Interviewer: The target is an R3H domain protein from Candidatus Woesebacteria: MTEEKVTVKLENFLEEYFKLIELEVTFNVVEEVEVVKVNLKTDGDVAGLLIGAKGKNIYSFQRLLNIIFNREEGQKNIVVNVDDWREKEEDRLEELARKTADHVKETGQPQNLYNLSASQRRIIHTFLAEFEGIKTESQGEGDERFLVVSAS

The starting nanobody, numbered sequentially, is: QVQLQESGGGLVQAGGSLRLSCAASGSGVRIIDAGWYRQAPGKEREFVAGITELGRTVYADSVKGRFTISRDNAKNTVYLQMNSLKPEDTAVYYCAVGTDDDDDESPEPNPDDGYWGQGTQVTVSS

Predicted complex (target, then binder):
Amino acid sequence: MTEEKVTVKLENFLEEYFKLIELEVTFNVVEEVEVVKVNLKTDGDVAGLLIGAKGKNIYSFQRLLNIIFNREEGQKNIVVNVDDWREKEEDRLEELARKTADHVKETGQPQNLYNLSASQRRIIHTFLAEFEGIKTESQGEGDERFLVVSAS
Amino acid sequence: QVQLQESGGGLVQAGGSLRLSCAASGSGVRIIDAGWYRQAPGKEREFVAGITELGRTVYADSVKGRFTISRDNAKNTVYLQMNSLKPEDTAVYYCAVGTDDDDDESPEPNPDDGYWGQGTQVTVSS
Repeated sequence: MTEEKVTVKLENFLEEYFKLIELEVTFNVVEEVEVVKVNLKTDGDVAGLLIGAKGKNIYSFQRLLNIIFNREEGQKNIVVNVDDWREKEEDRLEELARKTADHVKETGQPQNLYNLSASQRRIIHTFLAEFEGIKTESQGEGDERFLVVSAS
Repeated sequence: QVQLQESGGGLVQAGGSLRLSCAASGSGVRIIDAGWYRQAPGKEREFVAGITELGRTVYADSVKGRFTISRDNAKNTVYLQMNSLKPEDTAVYYCAVGTDDDDDESPEPNPDDGYWGQGTQVTVSS
């Protein structure tokens, strides 16, 4: 018996989901070699809602889709993007890391980076590994946690 | 919730190769980014290699050209291919992953959030 493709199941779900929450979102679902991509396109204000602070909404939505549709061994992971947000965010974090490292080297003074998710702090730490004489340390708790970048 | 399964460590002669694996499992959890760290006896844990969500890689100078980090999104797994191993590479190797569930613990050199593996011993004999 032939089962309906996961891409069709995803498309049907997404159509109903955005209809129910009354958001105007264009989407496509593309099966690639290693993943199934869900590409959402929308206007700027709605994009912000879909992404959420520090990307929390887009990642939670991605996890939900995988819980629902990626239940069997051998099924491909589902990756969600809103416009080109993932690419832009990685570029932004790299640029922030570079600017921060340059500033710390120039002034000798530590710099604190606020309003970053754990994932964003980890990515900045990764990019900062390219810089000699720079160290990082997260401080604070929960939502108040921040990244300290200093000369080492 | 999220579980990390490390494998691939062991004893190898200098000049040899090992491939470390770190597989993440858990309902609906996906790797966003990952890194490998190592700690030799009497030393602090140090960064070895990292890979971002979009596949960009960063390496410590001591392993550039010899080690390659990669991942397989379909298997939710991160790899470290270690070639031309030296006795100085002897350490416990830890994988650290970030996931799309950022409510959990984070691993870094100064661990913040994310998930750490239990560590796997790599021993390089001369």

Designer: All structures and binding effects here are computed predictions, not measurements.

Interviewer: CDR3's D100 touches target Y59 and hydrogen-bonds to Q62. Is D100->E beneficial, detrimental or neutral?

Designer: Neutral, by prediction, so the starting design remains the baseline. Glutamate loses Y59 but keeps the Q62 bond, which either acid can apparently supply.

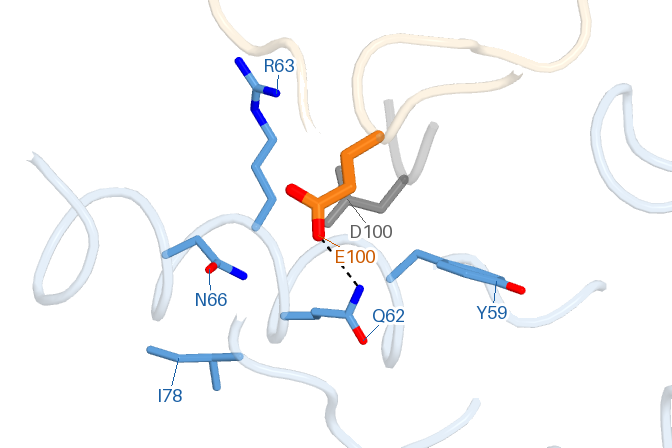
D100->E near target Y59 and Q62, with the old side chain gray, the new one orange and target residues blue. The close-ups each come from a single predicted structure, whose polar contacts are dashed; the text goes by what most predictions agree on, which may be fewer bonds.

Interviewer: CDR1's D33 forms a salt bridge with target R122 and touches I123. How does D33->E affect binding?

Designer: Negatively, the prediction says. The bridge survives but the I123 contact goes, suggesting the longer acid fits less snugly.

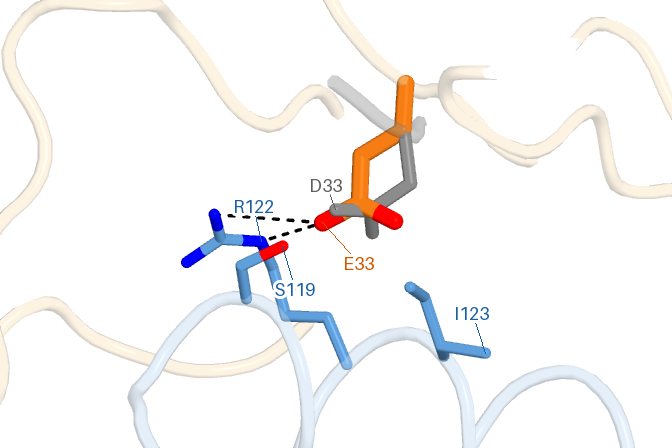
D33->E near target R122 and I123.

Interviewer: CDR2's V58 rests against target T126 and E130. Good or bad: V58->T?

Designer: Bad, as modelled. Threonine only grazes them. It is similar in size, but its hydroxyl probably suits this spot less than valine's methyl.

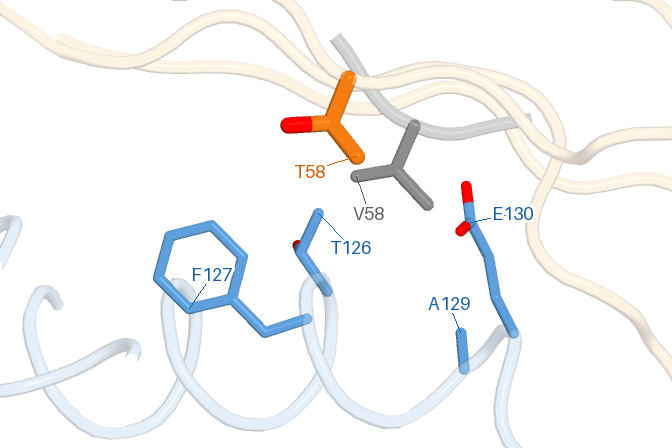
V58->T near target T126, F127 and E130.

Interviewer: Does D33->Y, replacing the acid beside target R122 and I123, make a weaker or stronger partner?

Designer: Weaker, by prediction. Tyrosine hydrogen-bonds to R122, which probably cannot make up for the lost salt bridge and I123 contact.

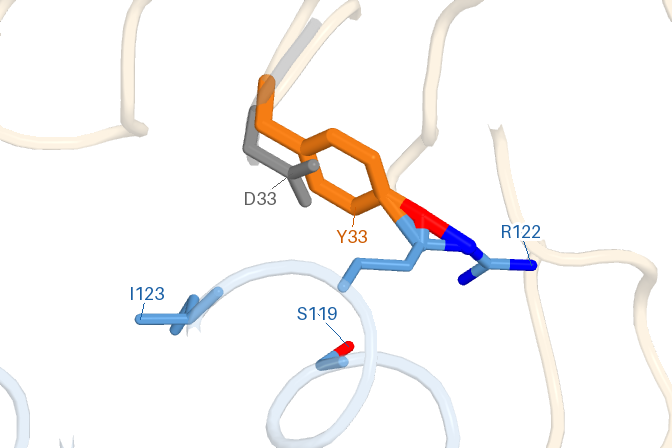
D33->Y near target R122 and I123.

Interviewer: CDR1's S27 brushes target R63 and I67, while D33 pairs with R122. How would you label S27->Q + D33->E?

Designer: Predicted neutral, so the baseline stays. Q27 finds no steady partner and E33 keeps the bridge. Elsewhere, binder K64 gains a salt bridge with target E130. S27->Q seems to offset the cost of D33->E, though its own contacts don't explain how.

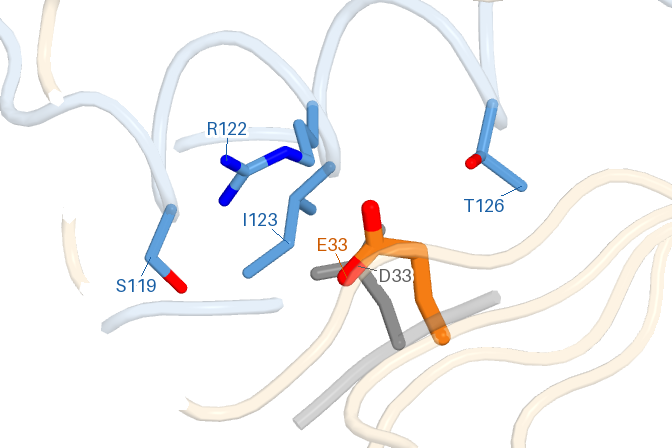
D33->E near target S119, R122 and I123.

Interviewer: CDR1's R30 hydrogen-bonds to target N66 and N77 and touches N70. What is the impact of R30->N?

Designer: Positive in the prediction, and this becomes the baseline. Asparagine keeps an N77 bond and adds one to the backbone of target I78. Binder S27 and G28 gain backbone bonds to target R63, so the shorter side chain may let the loop settle closer.

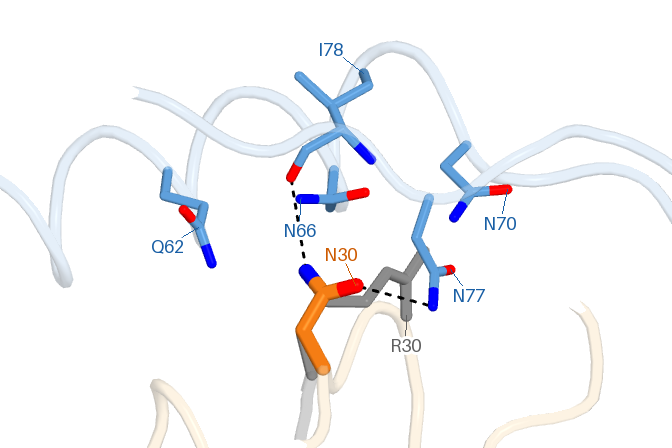
R30->N near target N66, N77 and I78.

Interviewer: Is D33->K, at the salt bridge with target R122, good or bad?

Designer: Predicted to be very bad. No reliable bound arrangement emerges, plausibly because a positive charge now faces arginine.

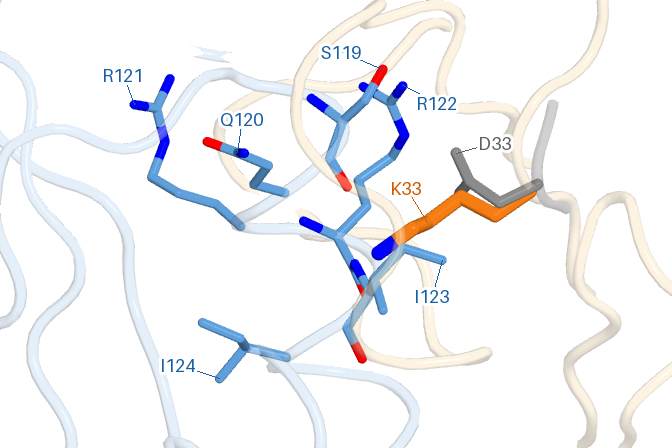
D33->K laid onto the earlier design's pose, near target R122 and I123.

Interviewer: CDR3's E108 forms salt bridges with target R121 and R145, hydrogen-bonds to S138 and touches A118. Weaker or stronger with E108->F?

Designer: Weaker, as computed. Phenylalanine lies against target R122 but cannot replace those polar bonds, the likely cost.

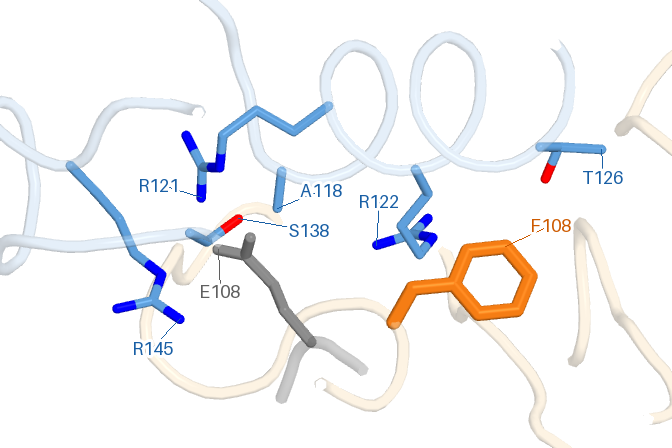
E108->F near target R121, R122, S138 and R145.

Interviewer: CDR2's R56 pairs with target E94 and touches F127, while E108 bridges R121 and R145. Which label fits R56->K + E108->A?

Designer: Detrimental, by prediction. Lysine bridges target D91 and E94 but leaves F127, and alanine holds nothing steadily. Losing E108 again is a plausible cause, though R56->K may contribute.

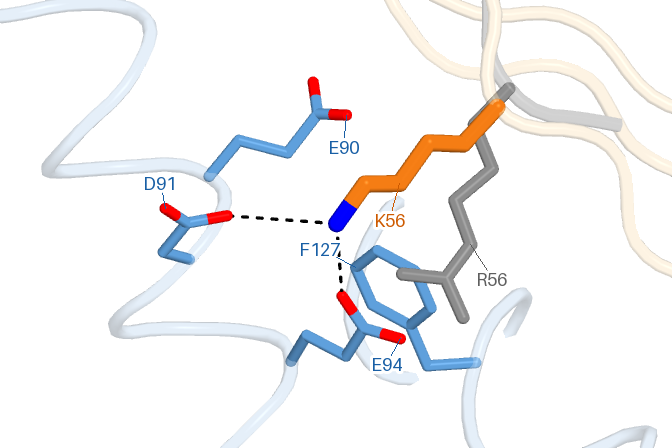
R56->K near target D91, E94 and F127.

Interviewer: CDR3's G98 only skims target S119 and R122. What does G98->D do to binding?

Designer: The predicted effect is negative. Aspartate hydrogen-bonds to S119 and touches R122, but binder D33 and D102 lose their bridges to that arginine. Another acid may crowd the existing ones.

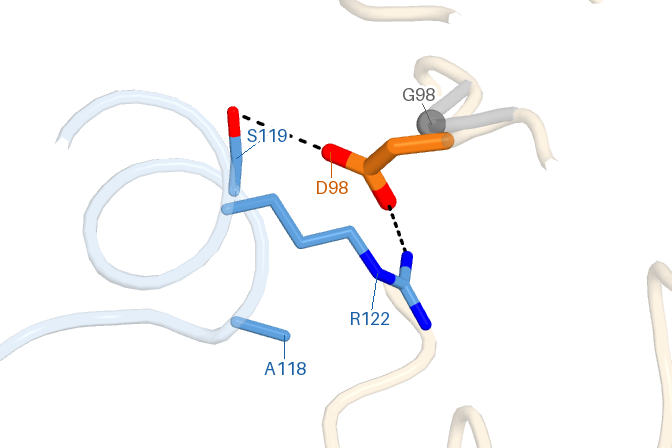
G98->D near target S119 and R122.

Interviewer: CDR1's I32 touches target Y59, and CDR3's D112 sits near the like-charged target E137. Good or bad: I32->L + D112->F?

Designer: Neither, as modelled, so the baseline stands. The binder shifts, with L32 grazing target Q62 and F112 meeting R122. Relieved repulsion might balance the lost Y59 contact, but the effects can't be separated.

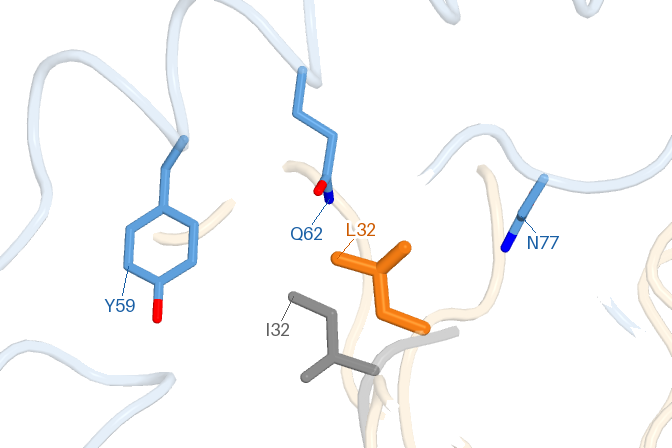
I32->L near target Y59 and Q62.

Interviewer: CDR3's T99 lightly contacts target S119 and R122. Is the T99->M variant weaker or stronger?

Designer: Predicted weaker. Methionine only brushes R122, while binder D100 and E108 lose some contacts. The bulkier residue may disturb the loop.

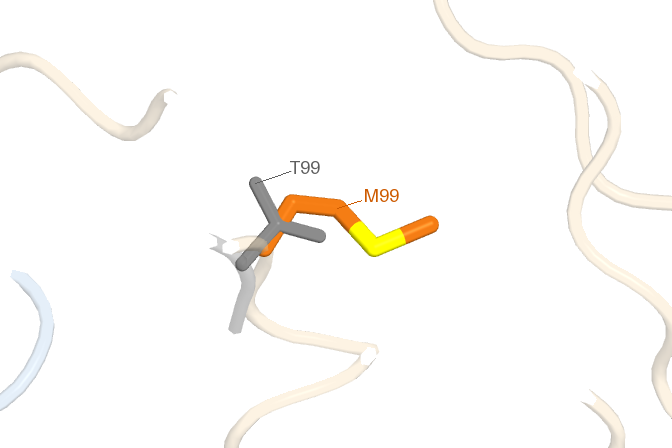
T99->M, with no target residue close enough to draw.

Interviewer: How would you classify I32->A, at the contact with target Y59?

Designer: As detrimental in the prediction. Alanine seems too short to reach the ring, and binder S27 and N30 each lose a hydrogen bond.

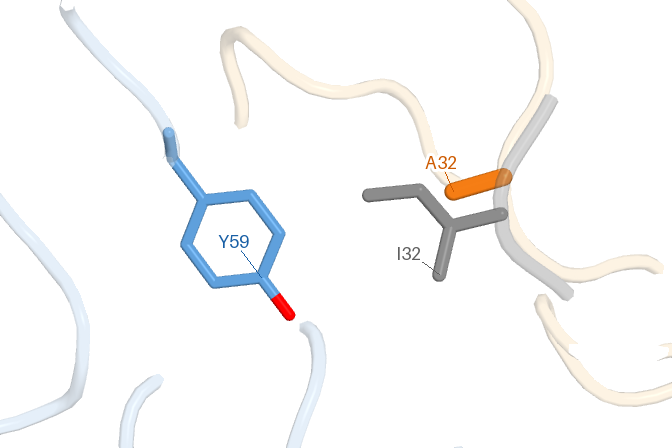
I32->A near target Y59.

Interviewer: The backbone of CDR3's P107 hydrogen-bonds to target R122. What impact does P107->Q have?

Designer: A negative one, by prediction. Glutamine makes no lasting contact, and binder D102 loses its R122 bridge. Proline's rigidity probably helps shape this loop.

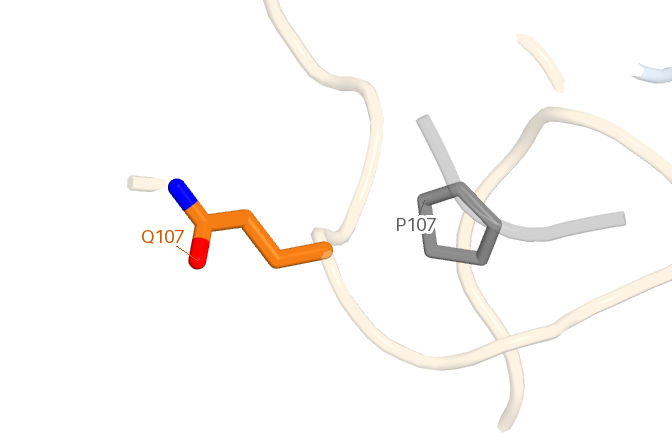
P107->Q, with the old binder laid onto the new pose and no target residue close enough to draw.

Interviewer: CDR3's N110 touches target E137 and hydrogen-bonds to the S138 backbone. Is N110->G good or bad?

Designer: Good, as predicted, and it joins R30->N in the baseline. Glycine scarcely contacts either residue, so direct contacts don't explain the gain. Its flexibility may help the loop rearrange, since binder D112 no longer sits near target E137.

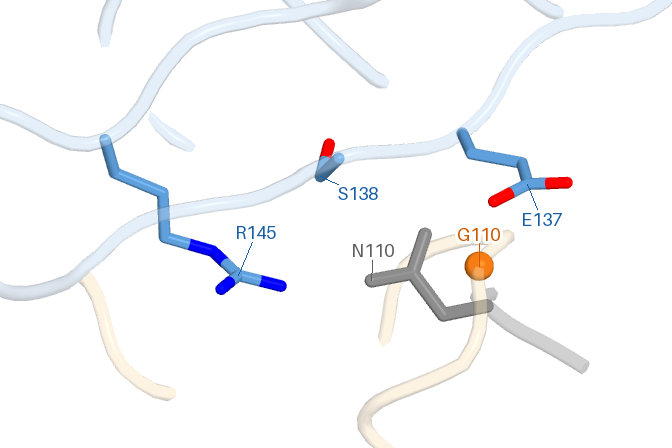
N110->G near target E137 and S138.

Interviewer: In CDR3, P111 touches target E137 and Y115 has no steady partner. Weaker or stronger with P111->N + Y115->K?

Designer: Stronger, the prediction says, and both enter the baseline. N111 hydrogen-bonds to E137, and binder D103 and S106 gain backbone bonds to target R122. These may outweigh K115 sitting near the positive target R145, but neither mutation can be credited alone.

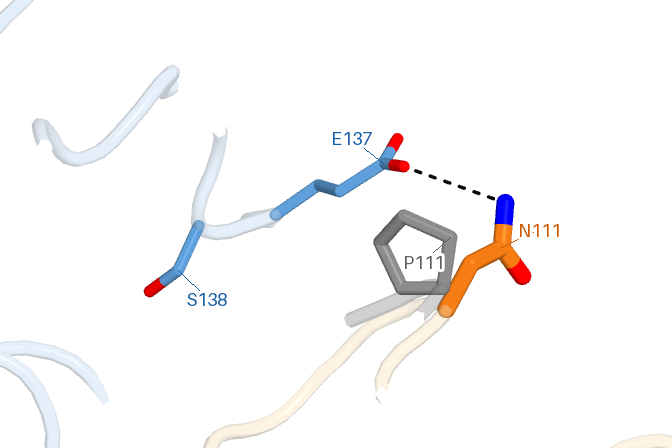
P111->N near target E137 and S138.

Interviewer: N30 bonds to target N77 and I78, and N111 to E137. What label goes on N30->R + N111->P?

Designer: Strongly detrimental, as computed. Arginine bonds to the target's N70 backbone instead, proline has no steady contact, and binder S27, G28 and V29 lose their backbone bonds. Both reversions could contribute.

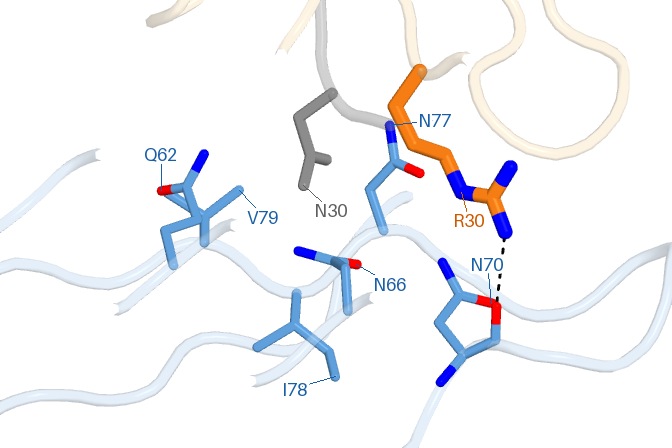
N30->R near target N70, N77 and I78.

Interviewer: CDR2's T52 hydrogen-bonds to target E90 and touches F127, while N30 holds N77 and I78. How does N30->R + T52->K affect binding?

Designer: Very negatively, by prediction. The binder shifts, with K52 bridging target E90 and E94 and R30 bonding to the N66 and N70 backbones. The same three CDR1 backbone bonds vanish, which casts suspicion on arginine without clearing lysine.

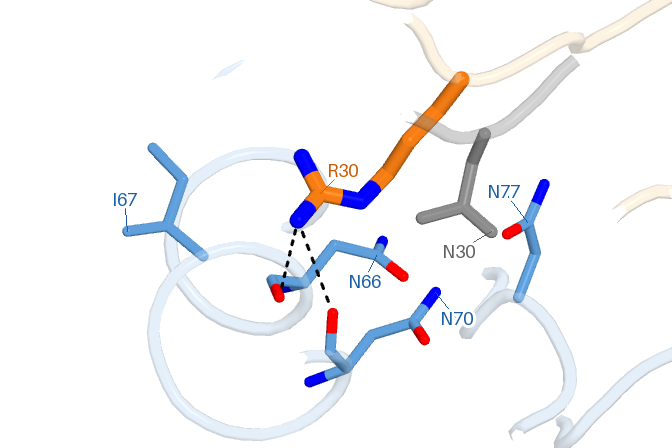
N30->R near target N66, N70 and N77, with the old binder laid onto the new pose.

Interviewer: Which design comes out best?

Designer: The one carrying R30->N + N110->G + P111->N + Y115->K, predicted to bind far better than the start, with a confidently modelled interface: QVQLQESGGGLVQAGGSLRLSCAASGSGVNIIDAGWYRQAPGKEREFVAGITELGRTVYADSVKGRFTISRDNAKNTVYLQMNSLKPEDTAVYYCAVGTDDDDDESPEPGNDDGKWGQGTQVTVSS

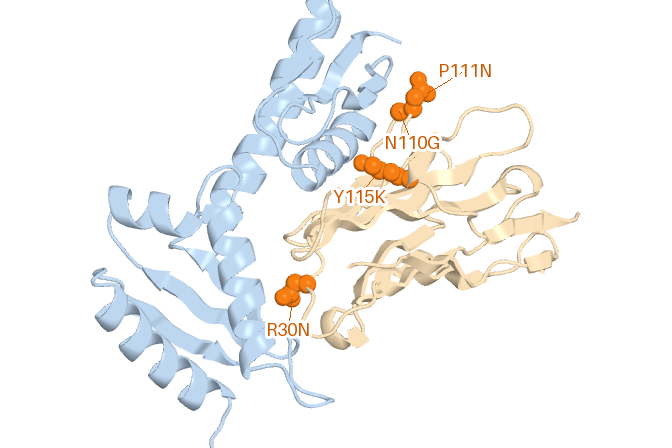
The final complex, with the target pale blue, the binder pale orange and changed side chains as orange spheres.

Interviewer: What does this target want from a binder?

Designer: The predictions favor well-placed acids facing its arginines: short D33 against target R122, and E108 between R121 and R145. At binder position 100, either acid reaches target Q62.

They favor asparagine at binder position 30, bonding to target N77 and I78, and nonpolar I32 and V58 against target Y59 and T126. Binder T52, E53, L54 and R56 cover the target helix bearing R86, E90 and E94, though none is changed alone. In CDR3, proline is preferred at 107 and glycine at 110, with N111 and K115 supported only as a pair.

They disfavor lysine or tyrosine at binder position 33, arginine at 30, an extra acid at 98, methionine at 99 and losing the charge at 108. A new contact is a poor trade when it displaces the bonds around it.